Editing a minibinder against a Bacteroidota GTP-binding protein

The binder covers a target surface made of a short, largely hydrophobic helix, neighbouring strands and their loops. The target is a GTP-binding protein from Bacteroidota, possibly just one domain of it.

Target sequence: MKTKRVRAKQPCPKCGCKDFEMGEVFMAGSVAAKLFNVQNQKFTTFTCIGCKYTEFYQVPMSKAHNVLDLFVG

Starting binder, 73 residues: MEELYREILREAKSPEERGALRAAYMRMARRARERGGRSAREALERALRRLRSMLRENPEEFIQMAKLIVRIL

Structure prediction before any mutation:
């Protein structure tokens, strides 16, 4: 799984660092959730490099990357 | 470009969708003005078209993408 380093204008609320790593996770809480929700539970993660505070956005990273690459490139 | 933003805003069916779009557009437009030039305007237009597609396909995902844009830009 690939991750991408991103510098954000708004700093980490915990430590003030502006450097983040963007990644993706699949959320599964049970076997049933894995069977029915794998495709609908992709989250883009936004992790502070300094303290590892992680924010989650329920959007596939590929779609997030397609929009954000136009600006952060 | 303002026309495309307004077209998308008219397609948004809820206050949450409209608010998310407005906030994301303000951040993207500011970043495009800071970079300047034809490539920055083209990036803004392409980002808006991708957001329009997201809004039509999955409004919840659109809102999350808009929030991520605001978070980073």
């Amino acid at each position: 799984m690939k991750t991408k380093r991103v510098r954000a204008k708004q700093p980490c609320p915990k430590c003030g660092c502006k450097d983040f790593e963007m990644g993706e996770v699949f959320m599964a809480g049970s076997v049933a959730a894995k069977l029915f929700n794998v495709q609908n539970q992709k989250f883009t993660t936004f992790t502070c490099i300094g303290c590892k505070y992680t924010e989650f956005y329920q959007v596939p990273m590929s779609k997030a990357h397609n929009v954000l690459d136009l600006f952060v490139g | 470009m303002e026309e495309l933003y307004r077209e998308i805003l008219r397609e948004a069916k809820s206050p949450e969708e409209r608010g998310a779009l407005r906030a994301a557009y303000m951040r993207m437009a500011r970043r495009a003005r800071e970079r300047g030039g034809r490539s920055a305007r083209e990036a803004l237009e392409r980002a808006l078209r991708r957001l329009r597609s997201m809004l039509r396909e999955n409004p919840e995902e659109f809102i999350q993408m808009a929030k991520l844009i605001v978070r980073i830009l």

All structures and binding effects here come from computation rather than measurement. Every edit is to the binder and is judged against the running best.

1. Q: What does I72V/L73W do? Ile72, ending helix 4, touches target Val6, Phe46 and Leu68; the tail residue Leu73 touches target Phe71. A: The pair is expected to hurt. Val72 loses target Leu68 while Trp73 picks it up. The shorter valine may underfill its site, or tryptophan may be too bulky.

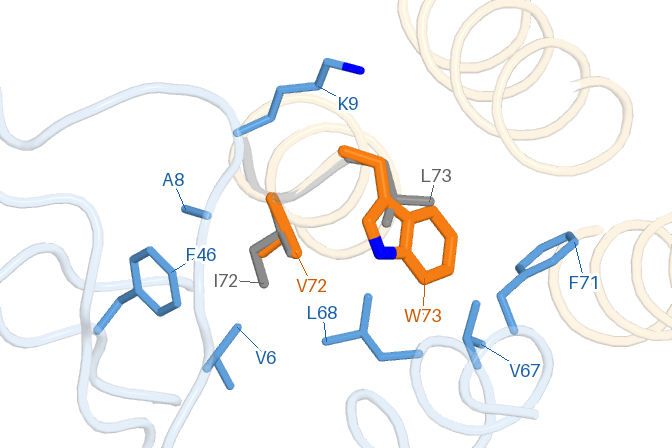
I72V/L73W near target Val6, Phe46, Leu68 and Phe71, with old side chains gray, new ones orange and target residues blue. Here and below, any dashes link polar atoms that lie close in one sampled model; the text goes by what most predictions agree on, which may be fewer bonds.

2. Q: How does R50V/E61D fare? Arg50, in helix 3, hydrogen-bonds to target Asn66's backbone; Glu61, in helix 4, rests on target Val59 and Pro60 and pairs with Lys63. A: The predicted effect is negative. Asp61 keeps the salt bridge but loses target Pro60, and Val50 loses target Asn66, so reach may matter.

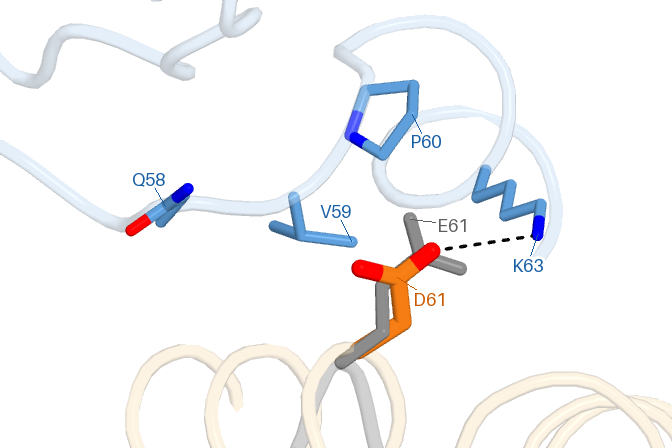
E61D beside target Val59, Pro60 and Lys63.

3. Q: What about L44R/R71V? Leu44, in helix 3, grazes target Phe71. Arg71, in helix 4, salt-bridges target Glu55, hydrogen-bonds to the Gln10 and Pro11 backbone and lies against Phe46 and Tyr57. A: Predicted affinity is essentially unchanged. Arg44 still only grazes. Val71 loses the salt bridge but touches target Phe46 and bonds backbone to backbone with Lys9 and Gln10, which may compensate.

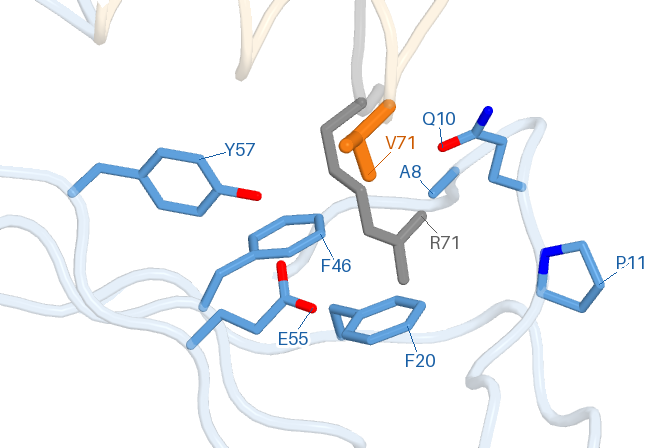
R71V among target Gln10, Phe46, Glu55 and Tyr57.

4. Q: What follows from E61R/R71Q, which replaces the partners of target Lys63 and Glu55? A: Binding is predicted to weaken sharply. Gln71 hydrogen-bonds to target Glu55, while Arg61 puts positive charge beside target Lys63. Since round 3 tolerates losing Arg71, that repulsion is the likelier cause.

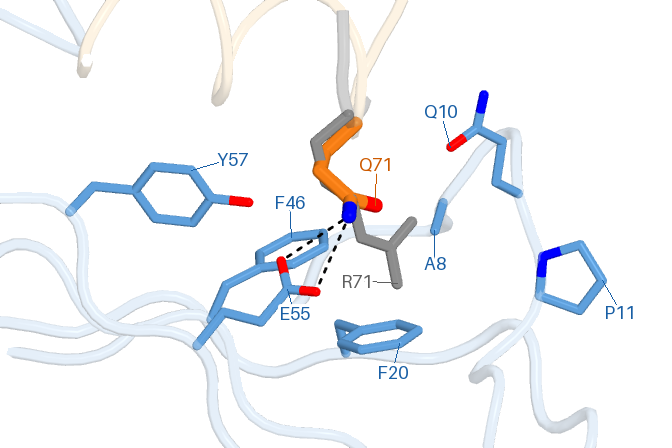
R71Q near target Gln10, Phe46 and Glu55.

5. Q: How does M54A/Q64F compare? Met54, in helix 3, touches target Lys63; Gln64, in helix 4, hydrogen-bonds to target Gln58's backbone. A: It is expected to reduce affinity. Ala54 has no lasting contact, and Phe64 gains target Tyr57 but cannot make the side-chain hydrogen bond. Either loss could be responsible.

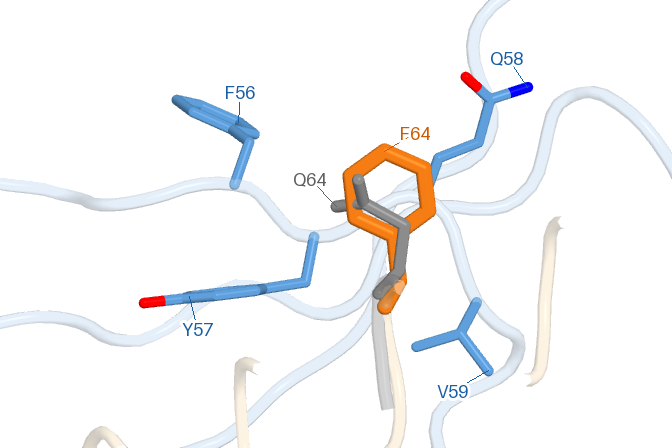
Q64F beside target Tyr57, Gln58 and Val59.

6. Q: What does R35K/M65F bring? Arg35, in helix 2, hydrogen-bonds to the backbone of target Leu70 and Phe71; Met65, in helix 4, lies against target Ala64, Val67 and Leu68. A: Weaker binding is predicted. Lys35 keeps only the bond to target Phe71, and Phe65 loses target Leu68. A rigid ring may fit the target helix less well than flexible methionine.

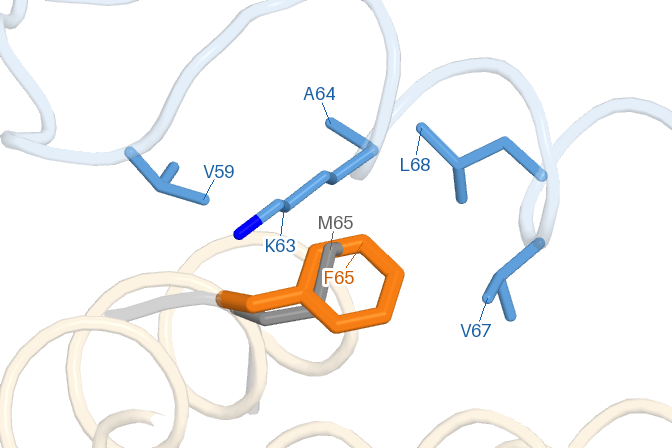
M65F against target Ala64, Val67 and Leu68.

7. Q: And E57D/E61L? Glu57, in helix 3, brushes target Lys63, which Glu61 salt-bridges. A: These edits are expected to hurt. Asp57 falls out of contact, and Leu61 touches target Val59 and Lys63 with no charge to offer, probably leaving the lysine poorly compensated.

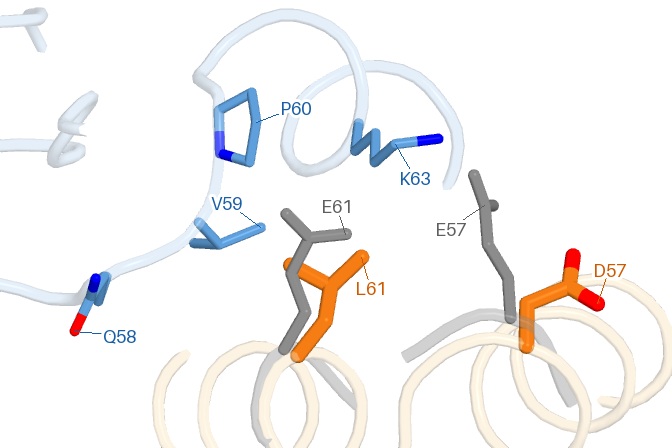
E57D/E61L around target Val59 and Lys63.

8. Q: What happens with K67R/I72F? Lys67, in helix 4, leans on target Tyr57, and Ile72 on target Val6, Phe46 and Leu68. A: The pair is expected to enhance affinity and becomes the running best. Arg67 only skims target Tyr57. Phe72 loses the backbone bond to target Lys9 but contacts Ala8, Phe20, Phe46, Glu55 and Tyr57. That aromatic packing may contribute, though neither edit is tested alone.

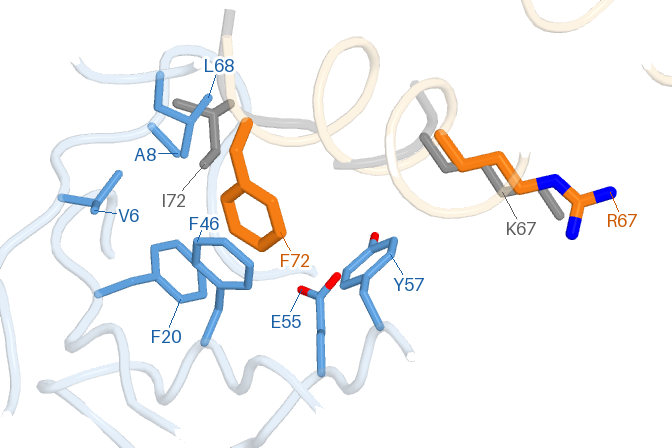
K67R/I72F near target Phe20, Phe46 and Tyr57.

9. Q: How does A43T/L73Y do? Ala43, in helix 3, touches target Leu70 and Phe71; Leu73 now touches target Leu68 and Phe71. A: The predicted effect is strongly negative. Both positions keep their partners, and Tyr73 adds a hydrogen bond to target Leu68's backbone. The contacts leave so large a drop unexplained.

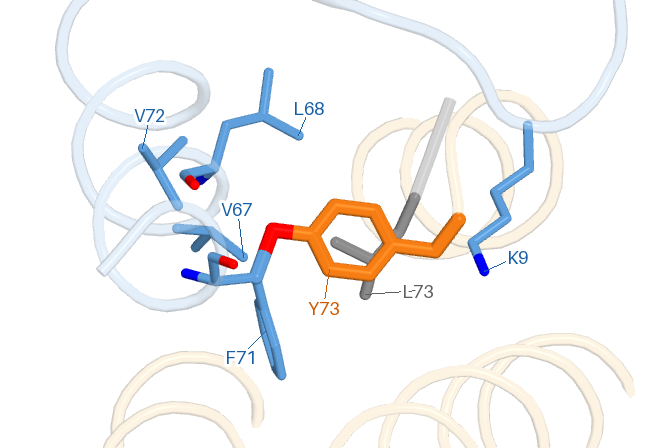
L73Y near target Leu68 and Phe71.

10. Q: What of A47S/L73Y, where Ala47 of helix 3 and Leu73 both meet target Phe71? A: Affinity is expected to fall steeply. Ser47 instead hydrogen-bonds to target Val67's backbone, and Tyr73 to target Phe71's. Polar hydroxyls may be costly to bury in this greasy patch.

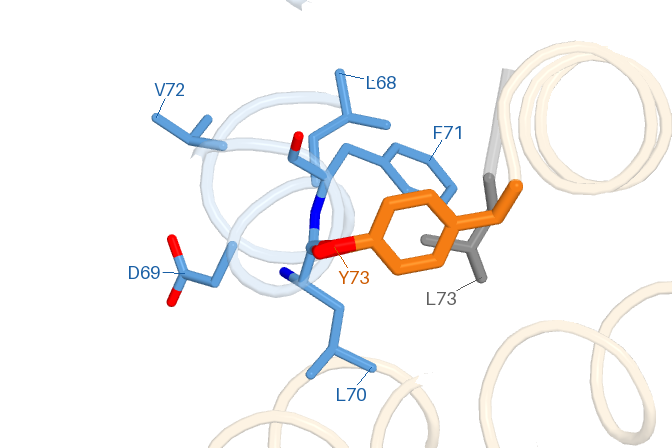
L73Y beside target Leu68, Leu70 and Phe71.

11. Q: What does R50N/L73Y give? Arg50 currently rests on target Val67, and Leu73 on target Leu68 and Phe71. A: It is predicted to weaken binding greatly. Asn50 hardly reaches target Asn66, Tyr73 hydrogen-bonds to target Val67's backbone, and binder Met28 and Ala47 lose target Phe71. Tyrosine may disturb the packing around that ring.

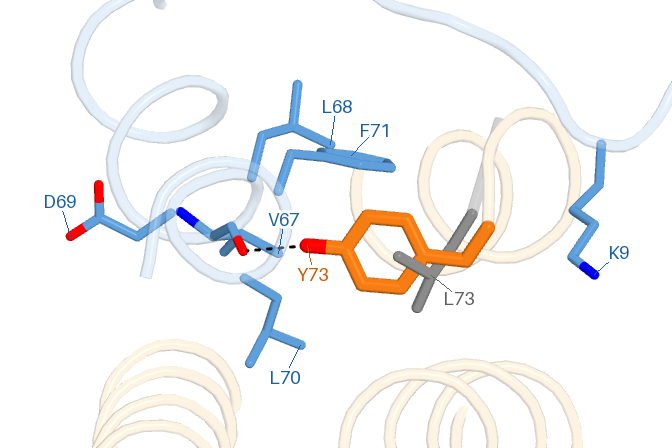
L73Y near target Val67, Leu68 and Phe71.

12. Q: How does M65I/L73Y fare? Met65 touches target Val59, Lys63, Ala64 and Val67, while Leu73 touches target Leu68 and Phe71. A: It is expected to hurt badly. Ile65 keeps the same partners, but with Tyr73 present, binder Met28 and Ala47 again lose target Phe71. Tyrosine, shared by rounds 9 to 12, is the likely cause.

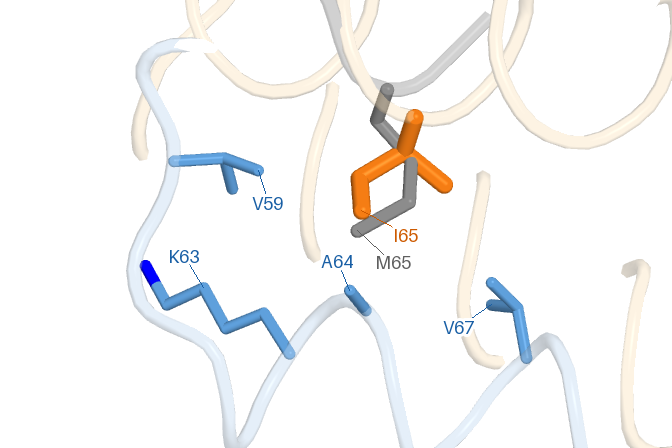
M65I against target Val59, Lys63, Ala64 and Val67.

13. Q: What about R35L/F72I? Arg35 hydrogen-bonds to the backbone of target Leu70 and Phe71; Phe72 sits among target Phe20, Phe46 and Tyr57. A: The pair is predicted to strengthen binding and becomes the running best. Leu35 lies against target Phe71, plausibly a good hydrophobic match. Ile72 regains target Val6, Leu68 and the backbone bond to Lys9, and binder Arg46 salt-bridges target Asp69.

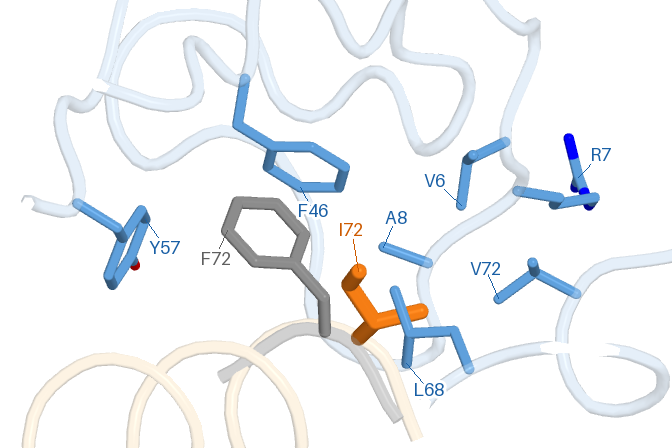
F72I among target Val6, Phe46 and Leu68.

14. Q: What does V70I/L73Y do? Val70, in helix 4, makes a backbone hydrogen bond with target Gln10; Leu73 touches target Phe71. A: The predicted effect is negative. Both contacts survive, but binder Arg31 loses its hydrogen bond to target Phe71 and binder Arg46 its salt bridge. Tyrosine may again be unsettling the neighbourhood.

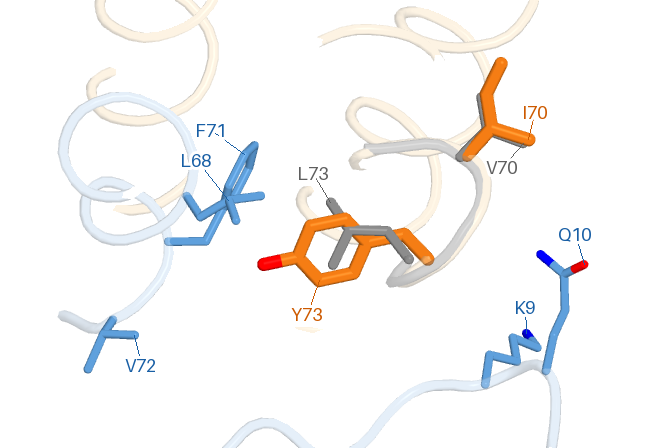
V70I/L73Y near target Gln10 and Phe71.

15. Q: How does A47S/I72F compare? Ala47 now touches target Val67, and Ile72 touches target Val6, Phe46 and Leu68. A: Reduced affinity is expected. Ser47 shifts to target Phe71, and Phe72 returns to the target's aromatic cluster, giving up the Lys9 bond. Since round 8 accommodates Phe72, serine may be the liability, though isoleucine may also simply fit better.

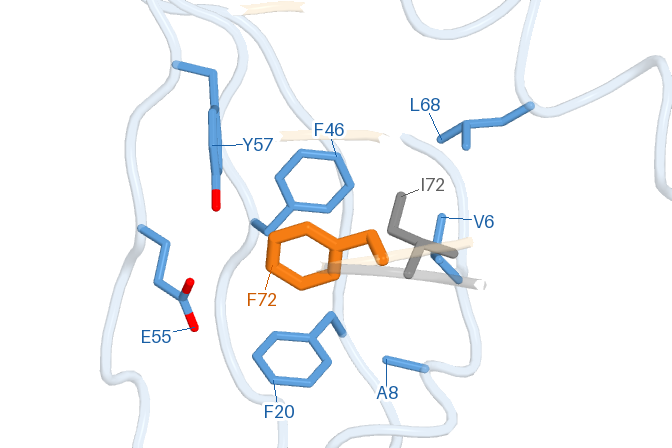
I72F near target Phe20, Phe46 and Tyr57.

16. Q: What does M65I/L73Y do in this background, with Met65 on target Ala64, Val67 and Leu68, and Leu73 on target Phe71? A: It is predicted to weaken binding. Ile65 trades target Leu68 for Val59, and Tyr73 stays on target Phe71. Binder Arg31 and Arg46 lose the same bonds as in round 14, again suggesting tyrosine.

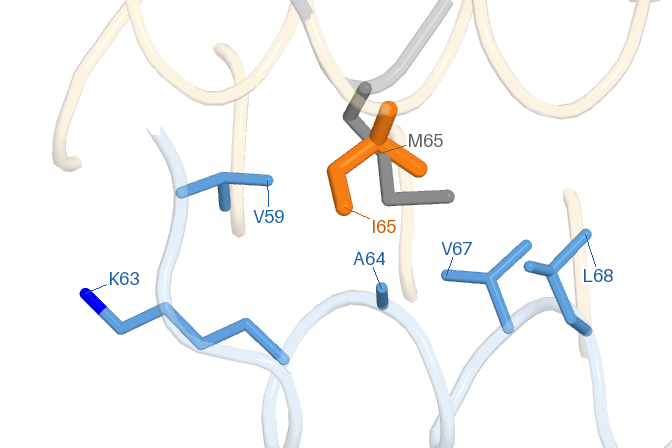
M65I near target Val59, Val67 and Leu68.

The overall best comes from round 13. It differs from the start only by R35L/K67R, which together are expected to enhance affinity greatly, and its modelled interface is confident.

Final binder: MEELYREILREAKSPEERGALRAAYMRMARRARELGGRSAREALERALRRLRSMLRENPEEFIQMARLIVRIL

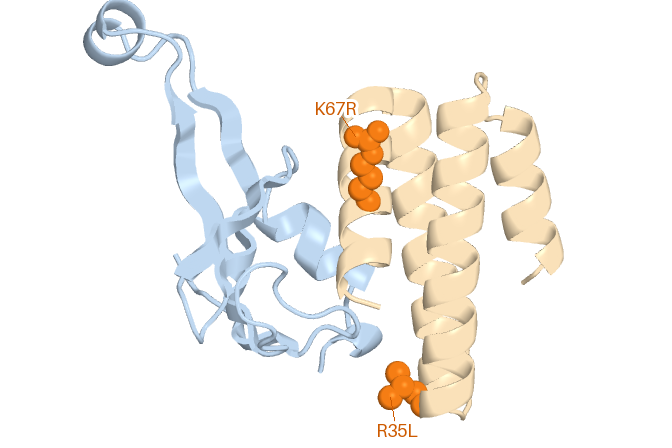
The final complex, target pale blue and binder pale orange, with side chains changed from the start as orange spheres.

What does this target want? Edits come in pairs, so single-position preferences are inferences. The predictions favor nonpolar packing on the target helix: binder Met28, Leu35, Leu44 and Leu73 around target Phe71, small Ala47 on target Val67, and flexible Met65 on target Ala64, Val67 and Leu68. Binder Ile72 suits the site formed by target Val6, Phe46 and Leu68, with phenylalanine a possible alternative.

At the polar edges, the predictions favor binder Glu61 opposite target Lys63, Gln64 and Arg50 bonding to the target backbone, and Arg67 on target Tyr57. Binder Arg71 makes many contacts yet appears replaceable by valine. They disfavor tyrosine or tryptophan at binder position 73, serine at 47, and shortening, neutralizing or especially reversing the acid at 61.